# Shaping a nanobody against UPF0102 protein DCM51_00045

An isoleucine on one strand of the target does double duty: its backbone hydrogen-bonds to the starting nanobody, while its side chain meets one of the nanobody's tryptophans. The target is UPF0102 protein DCM51_00045 from an Actinomycetes bacterium, and the binder is a 117-residue VHH. All structures and binding effects here are computed, not measured.

Target sequence: MVPTPSHLLLGRWGEDLAASQLAALGWTILARQWRCPQGEADLIARDVDTGDLVVCEVKTRSSTRFGSPLEAITPQRMRRLQCVAYEWMRRFGHHGPVRIDAMAIIAPHDGSAVTIEHRRGLQ

Starting nanobody: EVQLVESGGGLVQPGGSLRLSCVGSGRIKISNDVGWYRQAPGQEPEFLARIKRSNRLKYADSVKGRFTISRDLAKSTVYLQMDYLKPEDTAVYYCNAIDRRRGLGAWGQGTQVTVSS

Co-folded model of the target and the binder:
């Protein structure tokens, strides 16, 4: 039995794990898969410790053989995520600092543990 | 490498008890925050209990008084004692470890718990 399906379904399962990881830290999940004219964010949350509005990019892979998933975030993608964060703040009245985080999820095919690396403040 | 291995699941009658184990090894120690979650088919994962690095405990309202989380550092194991089990407790149970300082996490593969007569 393969608990993790195709790339699309894998991405959604990864976002569930990412949301659970952030909730376990005490963060508030404000939105998932939020779209606006500037782009789409995987997760939008509030960091309970800093008060930052955080857009968290979630990358899921079966291994790190082709480099860290966190290295795949281009400067162009970073700029789009920042724009998405500001549009969120504008629409929903959130104020304060904006931060872009990334969460790399490695879900090996061999059934070993799913691991998560959360990198805060990519810029 | 990180491994979290859940065990202790199985078939049990309503009103019965089970103790789940989560044995950890590798880069993320079970001395960090460790929690238990469950997931039934077609549902999102549900938080159940957590033991923090400080040894503070947190429980979901749905299981308070029935489930007890504990930790044995010498055996690198976190336990979930589940009492007064109900059919609604049927699910795959997962443990999760979080190293808050390093921003690392891990999830086990789960163990099936089935409560039915």
């Amino acid at each position: 039995m393969v608990p993790t399906p195709s790339h699309l379904l894998l991405g959604r399962w990864g976002e569930d794990l990412a949301a659970s990881q952030l909730a376990a830290l005490g963060w508030t999940i404000l939105a998932r898969q939020w779209r606006c004219p500037q782009g789409e964010a995987d997760l939008i949350a509030r960091d309970v410790d800093t008060g930052d509005l955080v857009v968290c990019e979630v990358k899921t892979r079966s291994s790190t053989r082709f480099g860290s998933p966190l290295e795949a975030i281009t400067p162009q993608r970073m700029r789009r995520l920042q724009c998405v964060a500001y549009e969120w703040m504008r629409r929903f009245g959130h104020h304060g600092p904006v931060r872009i985080d990334a969460m790399a999820i490695i879900a090996p095919h061999d059934g070993s543990a799913v691991t998560i690396e959360h990198r805060r403040g990519l810029q | 490498e990180v491994q979290l291995v859940e065990s202790g699941g199985g078939l049990v009658q309503p009103g019965g008890s089970l103790r789940l184990s989560c044995v950890g090894s590798g880069r993320i120690k079970i001395s960090n925050d460790v929690g238990w979650y469950r997931q039934a088919p077609g549902q999102e994962p549900e938080f159940l209990a957590r033991i923090k690095r400080s040894n503070r405990l947190k429980y979901a309202d749905s299981v308070k008084g029935r489930f007890t989380i504990s930790r044995d550092l010498a055996k690198s194991t976190v336990y979930l004692q589940m009492d007064y089990l109900k059919p609604e407790d049927t699910a795959v149970y997962y443990c999760n470890a979080i190293d808050r300082r390093r921003g690392l996490g891990a999830w086990g593969q789960g163990t099936q718990v089935t409560v039915s007569s």

Numbering runs sequentially along each chain and follows no antibody scheme. At the start, binder Gly103 and Gly105 in CDR3 and framework Trp107 pair backbone to backbone with target His118, Ile116 and Val114, respectively. Binder side chains also rest on a target helix bearing Leu17, Ser20, Gln21, Ala24 and Leu25. Each step makes replacements in the running best, initially the starting nanobody.

## The helix face

Step 1. Say we engineer R50Y into CDR2. Gain, loss, or no real change in binding?

Result: No real change is predicted, and the starting design stays. Binder Arg50 rests on target Ala24, whereas tyrosine finds no lasting partner. New contacts with target Gln21 and Leu25 appear elsewhere without a net benefit.

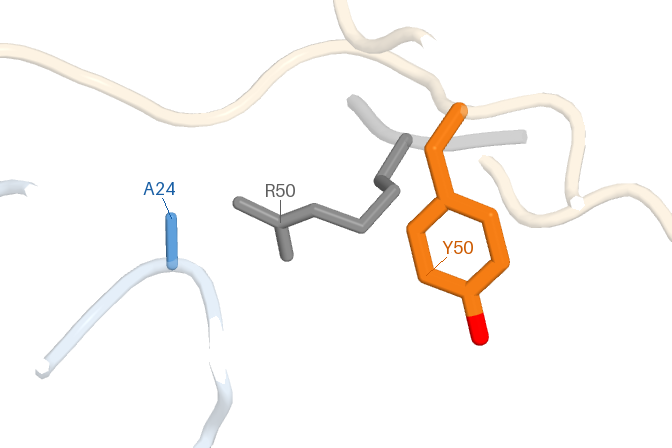
R50Y beside target Ala24, with the old side chain gray, the new one orange and the target blue. The close-ups each come from a single predicted structure, whose polar contacts are dashed; the text goes by what most predictions agree on, which may be fewer bonds.

Step 2. How does R100M in CDR3 affect the thermodynamic favourability of binding?

Result: It goes down sharply in the prediction, so Arg100 stays. This binder arginine lies against target Leu25, and with methionine the nanobody cannot be placed reliably. Methionine ordinarily suits a leucine neighbour, so that contact does not explain the loss.

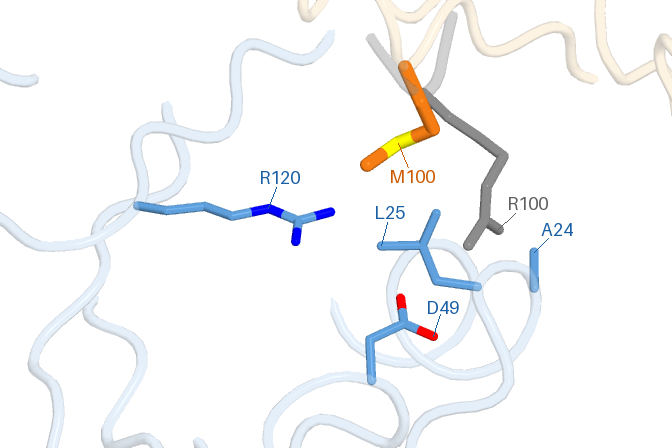
R100M laid onto the earlier pose, near target Ala24, Leu25, Asp49 and Arg120.

## The paired strands and their surroundings

Step 3. Does G105W in CDR3 favour or disfavour binding?

Result: It strongly disfavours predicted binding and is dropped. Binder Gly105 bonds to the backbone of target Ile116, but the variant has no dependable pose. The broad indole may fit poorly between strand and helix.

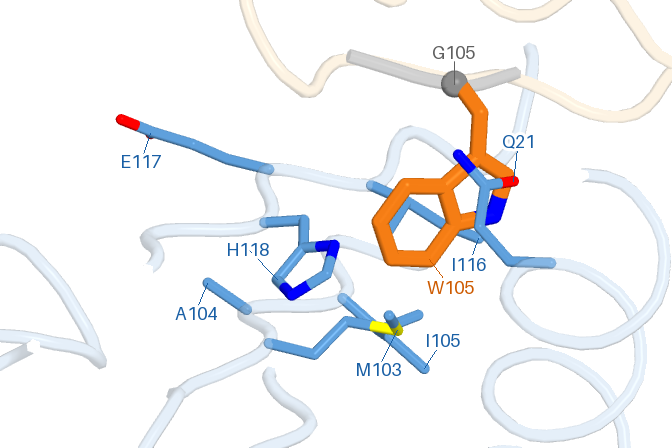
G105W laid onto the earlier pose, near target Gln21, Met103, Ile116 and His118.

Step 4. Suppose we introduce G105A. What happens to binding?

Result: Predicted binding increases, making this the running best. Alanine keeps the backbone bond to target Ile116. Binder Asn96 and Trp107 gain hydrogen bonds to target Gln21, and binder Ile98 moves its contact from that glutamine to target Leu25. The salt bridge from binder Glu44 to target Arg32 is lost. Being less flexible than glycine, alanine may steady the paired strand.

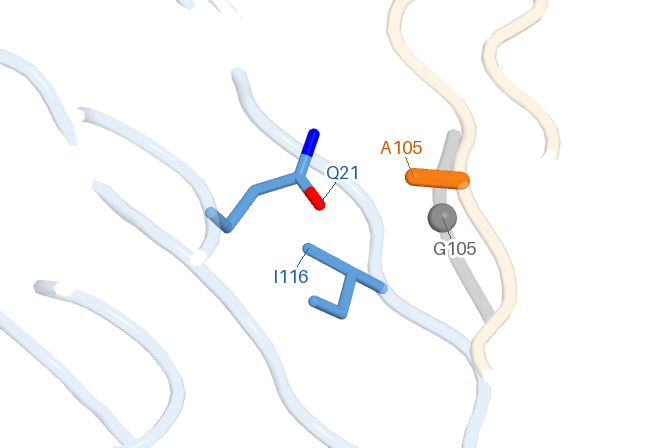
G105A with target Gln21 and Ile116.

Step 5. Is the CDR3 variant with N96E and G103E predicted to bind more strongly?

Result: No, it appears to bind far more weakly and is set aside. Binder Glu96 still bonds to target Gln21, while Glu103 keeps the backbone bond to target His118 and adds a salt bridge to target Arg120. The pose shifts, however. These attractive contacts do not explain the loss, and neither replacement can be blamed alone.

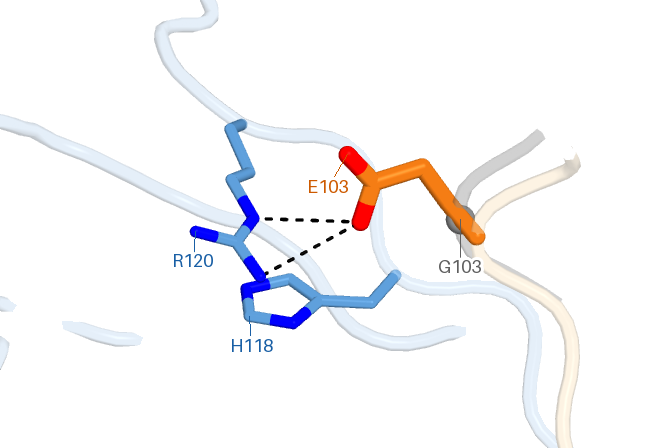
G103E with target His118 and Arg120.

Step 6. Do I30M in CDR1, K52L in CDR2 and G103N in CDR3 give better affinity than the running best has?

Result: Yes, predicted affinity is better, and all three are carried forward. Binder Asn103 retains the backbone bond to target His118, leans on that residue and hydrogen-bonds to target Arg120, a natural donor for an amide oxygen. Binder Leu4 reaches target Ala113, and the Glu44 salt bridge returns. Binder positions 30 and 52 have no stable target contact before or after, so asparagine is a plausible contributor, though its effect is not isolated.

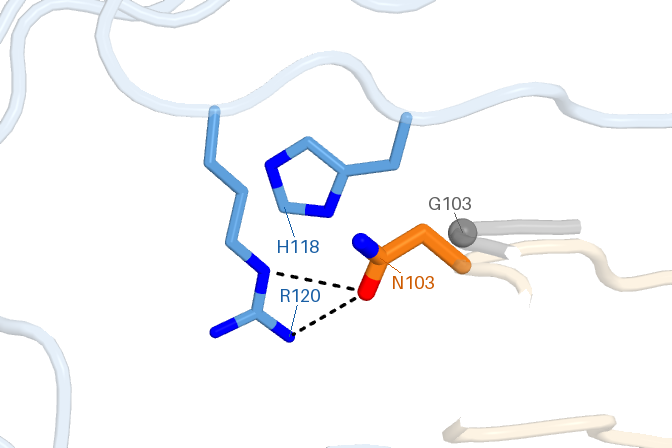
G103N with target His118 and Arg120.

Step 7. Say we engineer N103Y and A105S into CDR3. Gain, loss, or no real change?

Result: A predicted loss, so neither is kept. Both backbone bonds survive. Binder Tyr103 lies against target His118 and Arg120 but lacks the hydrogen bond to the arginine, while binder Ser105 trades alanine's packing on target Gln21 for a hydrogen bond. Either exchange could be costly, since a polar group must shed water to bond and packing may not replace a lost bond.

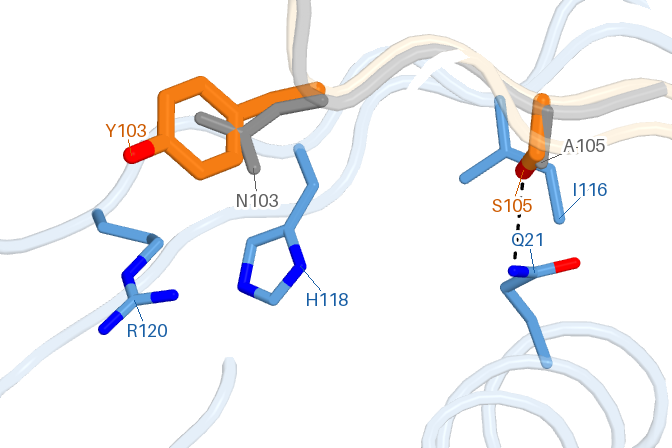
N103Y and A105S with target Gln21, Ile116, His118 and Arg120.

Step 8. How do R50L and A105I affect the thermodynamic favourability of binding?

Result: Computed favourability falls steeply, and both are discarded. Beforehand, binder Arg50 only grazes target Ala24, and binder Ala105 touches target Gln21 and bonds to Ile116. Afterwards no convincing complex emerges. Isoleucine branches close to the backbone and may crowd this spot, though R50L could also contribute.

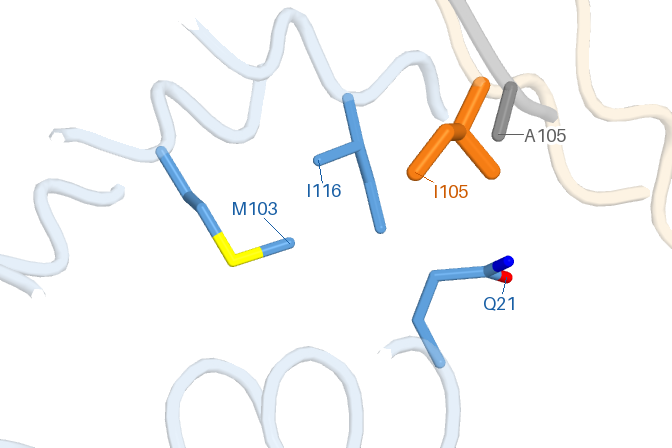
A105I with target Gln21, Met103 and Ile116.

Step 9. Does L104I in CDR3 favour or disfavour binding?

Result: It does neither in the prediction, and Leu104 stays. Both isomers rest against target Glu117, suggesting that either shape serves. The salt bridge from binder Glu44 to target Arg32 disappears at no evident cost.

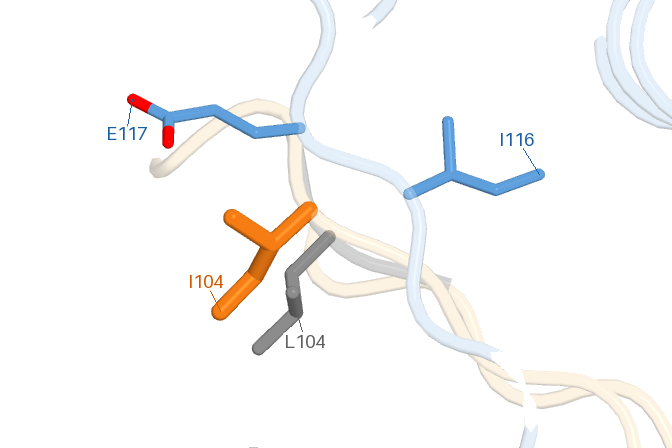
L104I with target Ile116 and Glu117.

## Between helix and strand

Step 10. Suppose we introduce R100F and A105Y in CDR3. What happens to binding?

Result: Predicted binding increases, and the pair joins the running best. Binder Tyr105 keeps alanine's backbone bond but reaches much further, touching target Gln21, Leu25, Met103, Ile116 and His118 and hydrogen-bonding to His118 and Arg120. A ring tipped with a hydroxyl seems well suited to this greasy patch with polar edges.

Binder Phe100 settles on target Leu25, which the arginine was by now only brushing. Binder Arg27 gains a salt bridge to target Glu117, while binder Leu104 loses contact with that glutamate and Trp107 with target Ser20. The gain belongs to the two replacements together.

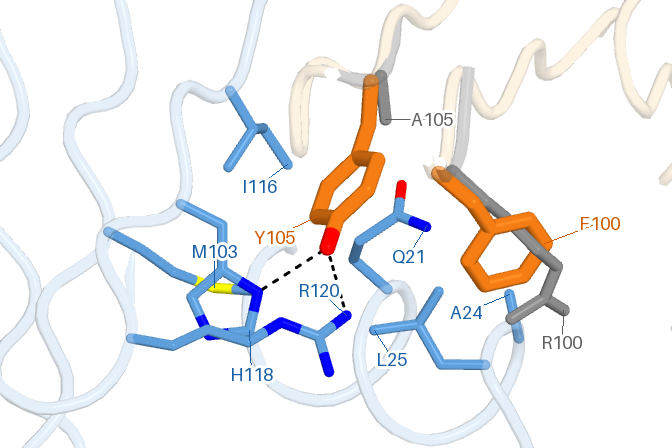
A105Y and R100F with target Gln21, Ala24, Leu25, Met103, Ile116, His118 and Arg120.

Step 11. Is the Y105I variant predicted to bind more strongly?

Result: No, it appears to bind far more weakly, so Tyr105 stays. The tyrosine's contacts across helix and strand give way to an uncertain pose. This lone replacement shows that the position matters, probably because isoleucine offers neither the ring's reach nor its hydroxyl.

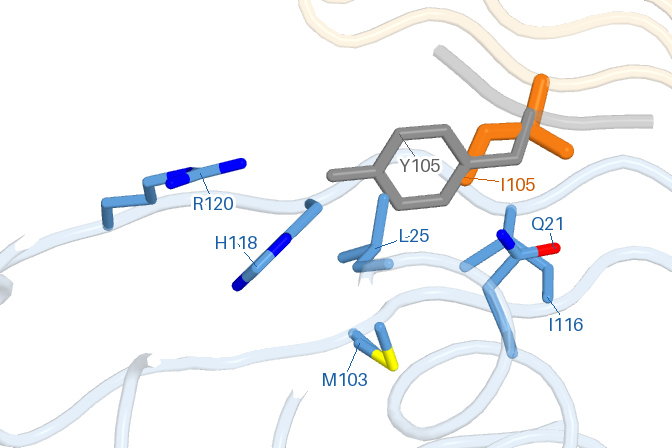
Y105I laid onto the earlier pose, among target Gln21, Leu25, Met103, Ile116, His118 and Arg120.

Step 12. Do N96M and Y105R give better affinity than the running best has?

Result: No, predicted affinity is much poorer, and neither is kept. The variant has no reliable placement. Methionine cannot reproduce the amide hydrogen bond from binder Asn96 to target Gln21, and arginine would bring a charge to the nonpolar patch that tyrosine covers. Either could be responsible.

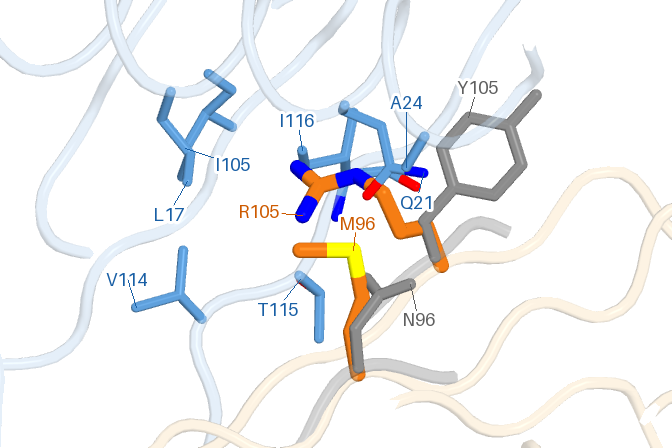
Y105R and N96M laid onto the earlier pose, near target Leu17, Gln21, Ala24 and Ile116.

Step 13. Say we engineer Y105E and A106T into CDR3. Gain, loss, or no real change?

Result: A large predicted loss, leaving the running best unchanged. No trustworthy pose is found. Glutamate removes the ring and may bury a charge near target Met103 and Ile116. Binder Ala106 only skims target Ala113, Val114 and Thr115, and threonine's share of the loss is unknown.

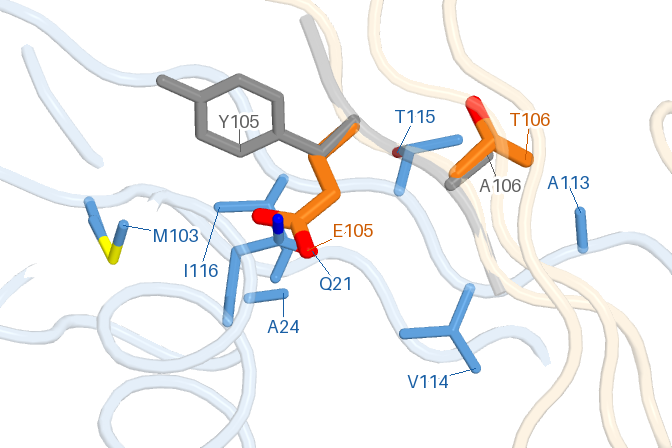
Y105E and A106T laid onto the earlier pose, near target Gln21, Met103, Thr115 and Ile116.

Step 14. How do N96R, N103S and Y105F affect the thermodynamic favourability of binding?

Result: It drops heavily in the model, and all three are rejected. The pose becomes uncertain. The original side chains hydrogen-bond to target Gln21, His118 and Arg120, so the variant may disrupt that whole network. Phenylalanine keeps the ring without the hydroxyl, but the accompanying replacements obscure what the hydroxyl alone is worth.

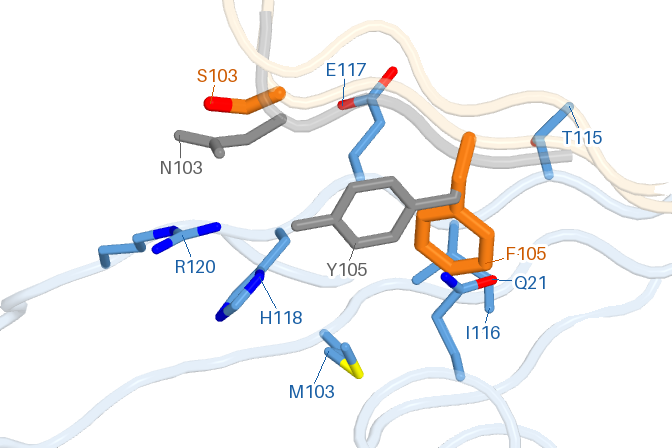
Y105F and N103S laid onto the earlier pose, near target Gln21, Met103, Ile116, His118 and Arg120.

Step 15. Do N103L, Y105V and A106F favour or disfavour binding?

Result: They strongly disfavour predicted binding and are not retained. No well-defined complex remains. Leucine and valine cannot supply the former side-chain hydrogen bonds to target Arg120, and phenylalanine adds bulk where alanine sat lightly beside the target strand. Any of these might contribute.

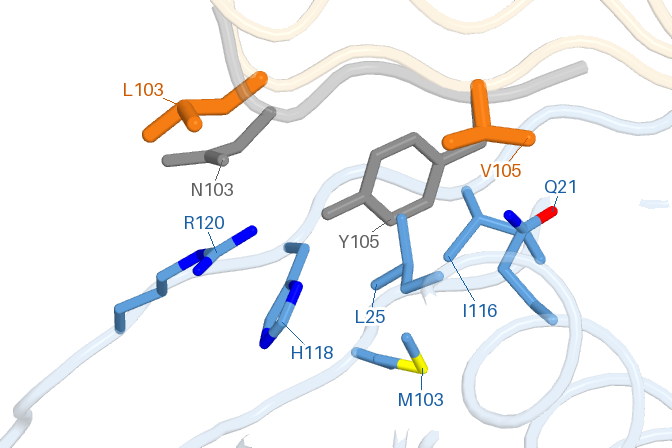
Y105V and N103L laid onto the earlier pose, among target Gln21, Leu25, Met103, Ile116, His118 and Arg120.

## The rim of the interface

Step 16. Suppose we introduce A106V in CDR3. What happens to binding?

Result: Predicted binding stays about level, and Ala106 remains. Valine makes firmer contact with target Thr115, but binder Val2 loses its backbone bond and packing with target Ala113, and binder Gln3 leaves target Ser112. These changes may cancel.

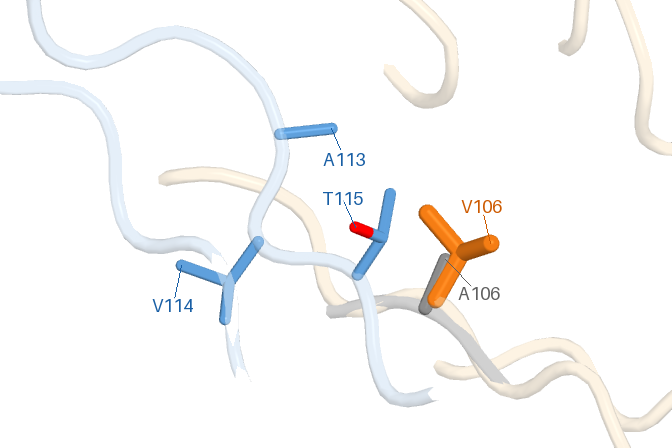
A106V with target Ala113, Val114 and Thr115.

Step 17. Is R50Y, made in the present running best, predicted to strengthen binding?

Result: No, the variant appears to bind far more weakly, so Arg50 stays. This CDR2 arginine scarcely reaches target Ala24, yet tyrosine leaves the nanobody without a dependable pose. So light a contact does not explain the loss. The same replacement is neutral in step 1, suggesting that its effect depends on the surrounding sequence.

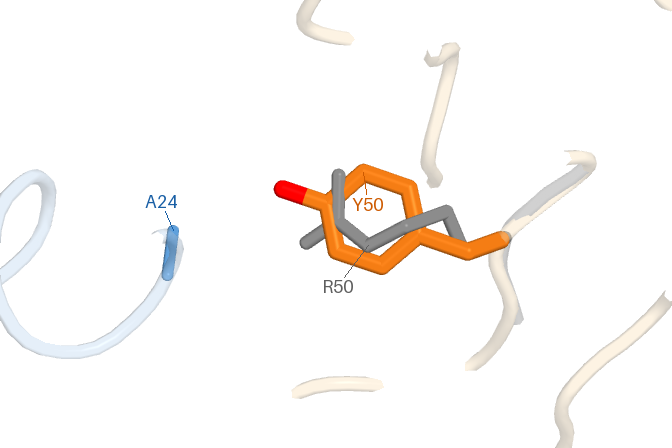
R50Y laid onto the earlier pose, beside target Ala24.

Step 18. Does R50P give better affinity than the running best has?

Result: No, computed affinity is much poorer, and proline is dropped. The faint contact with target Ala24 again gives way to an unresolved pose. Proline restricts the backbone and lacks an amide hydrogen, so it may distort the nanobody, although that would not account for the loss with tyrosine.

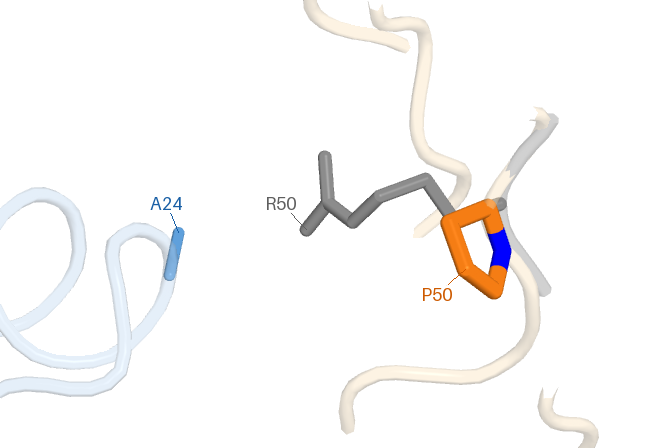
R50P laid onto the earlier pose, beside target Ala24.

## The whole interface

The overall best is the design from step 10, carrying I30M, K52L, R100F, G103N and G105Y relative to the start. It is predicted to bind far better than the starting nanobody, and its interface is modelled with confidence.

Its sequence: EVQLVESGGGLVQPGGSLRLSCVGSGRIKMSNDVGWYRQAPGQEPEFLARILRSNRLKYADSVKGRFTISRDLAKSTVYLQMDYLKPEDTAVYYCNAIDFRRNLYAWGQGTQVTVSS

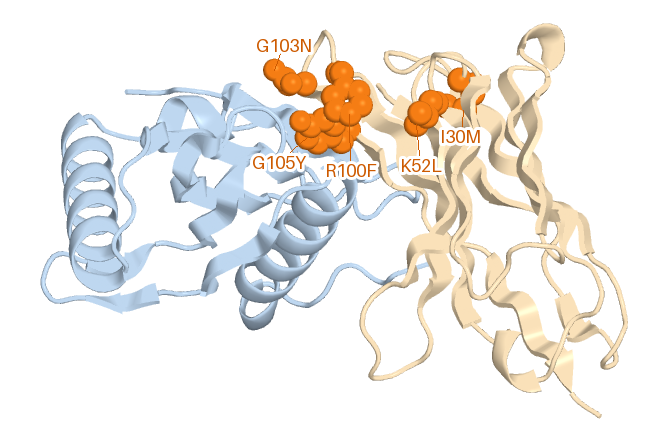
The whole complex, with the target pale blue, the binder pale orange and side chains that differ from the start as orange spheres.

The predictions favour a binder that pairs with the target strand while covering the neighbouring helix. Binder positions 103, 105 and 107 supply backbone bonds to target His118, Ile116 and Val114. At 105, the favoured side chain is tyrosine, which spans target Leu25, Met103 and Ile116 and hydrogen-bonds to His118 and Arg120. Alanine there also improves on glycine.

Around this centre, the best model has neutral amides at binder positions 96 and 103, bonding to target Gln21 and Arg120. Nonpolar binder Ile98 and Phe100 cover target Leu25, and binder Trp107 meets target Leu17 and Gln21. At the edge, binder Arg27 pairs with target Glu117. Isoleucine at binder position 104 and valine at 106 are tolerated without benefit.

The predictions argue against tryptophan or isoleucine at binder position 105, methionine at 100, and tyrosine or proline at 50 in the best design. Combinations that replace Asn96, Asn103 or Tyr105 also fare poorly, even one that adds a salt bridge, though the blame within each remains unresolved.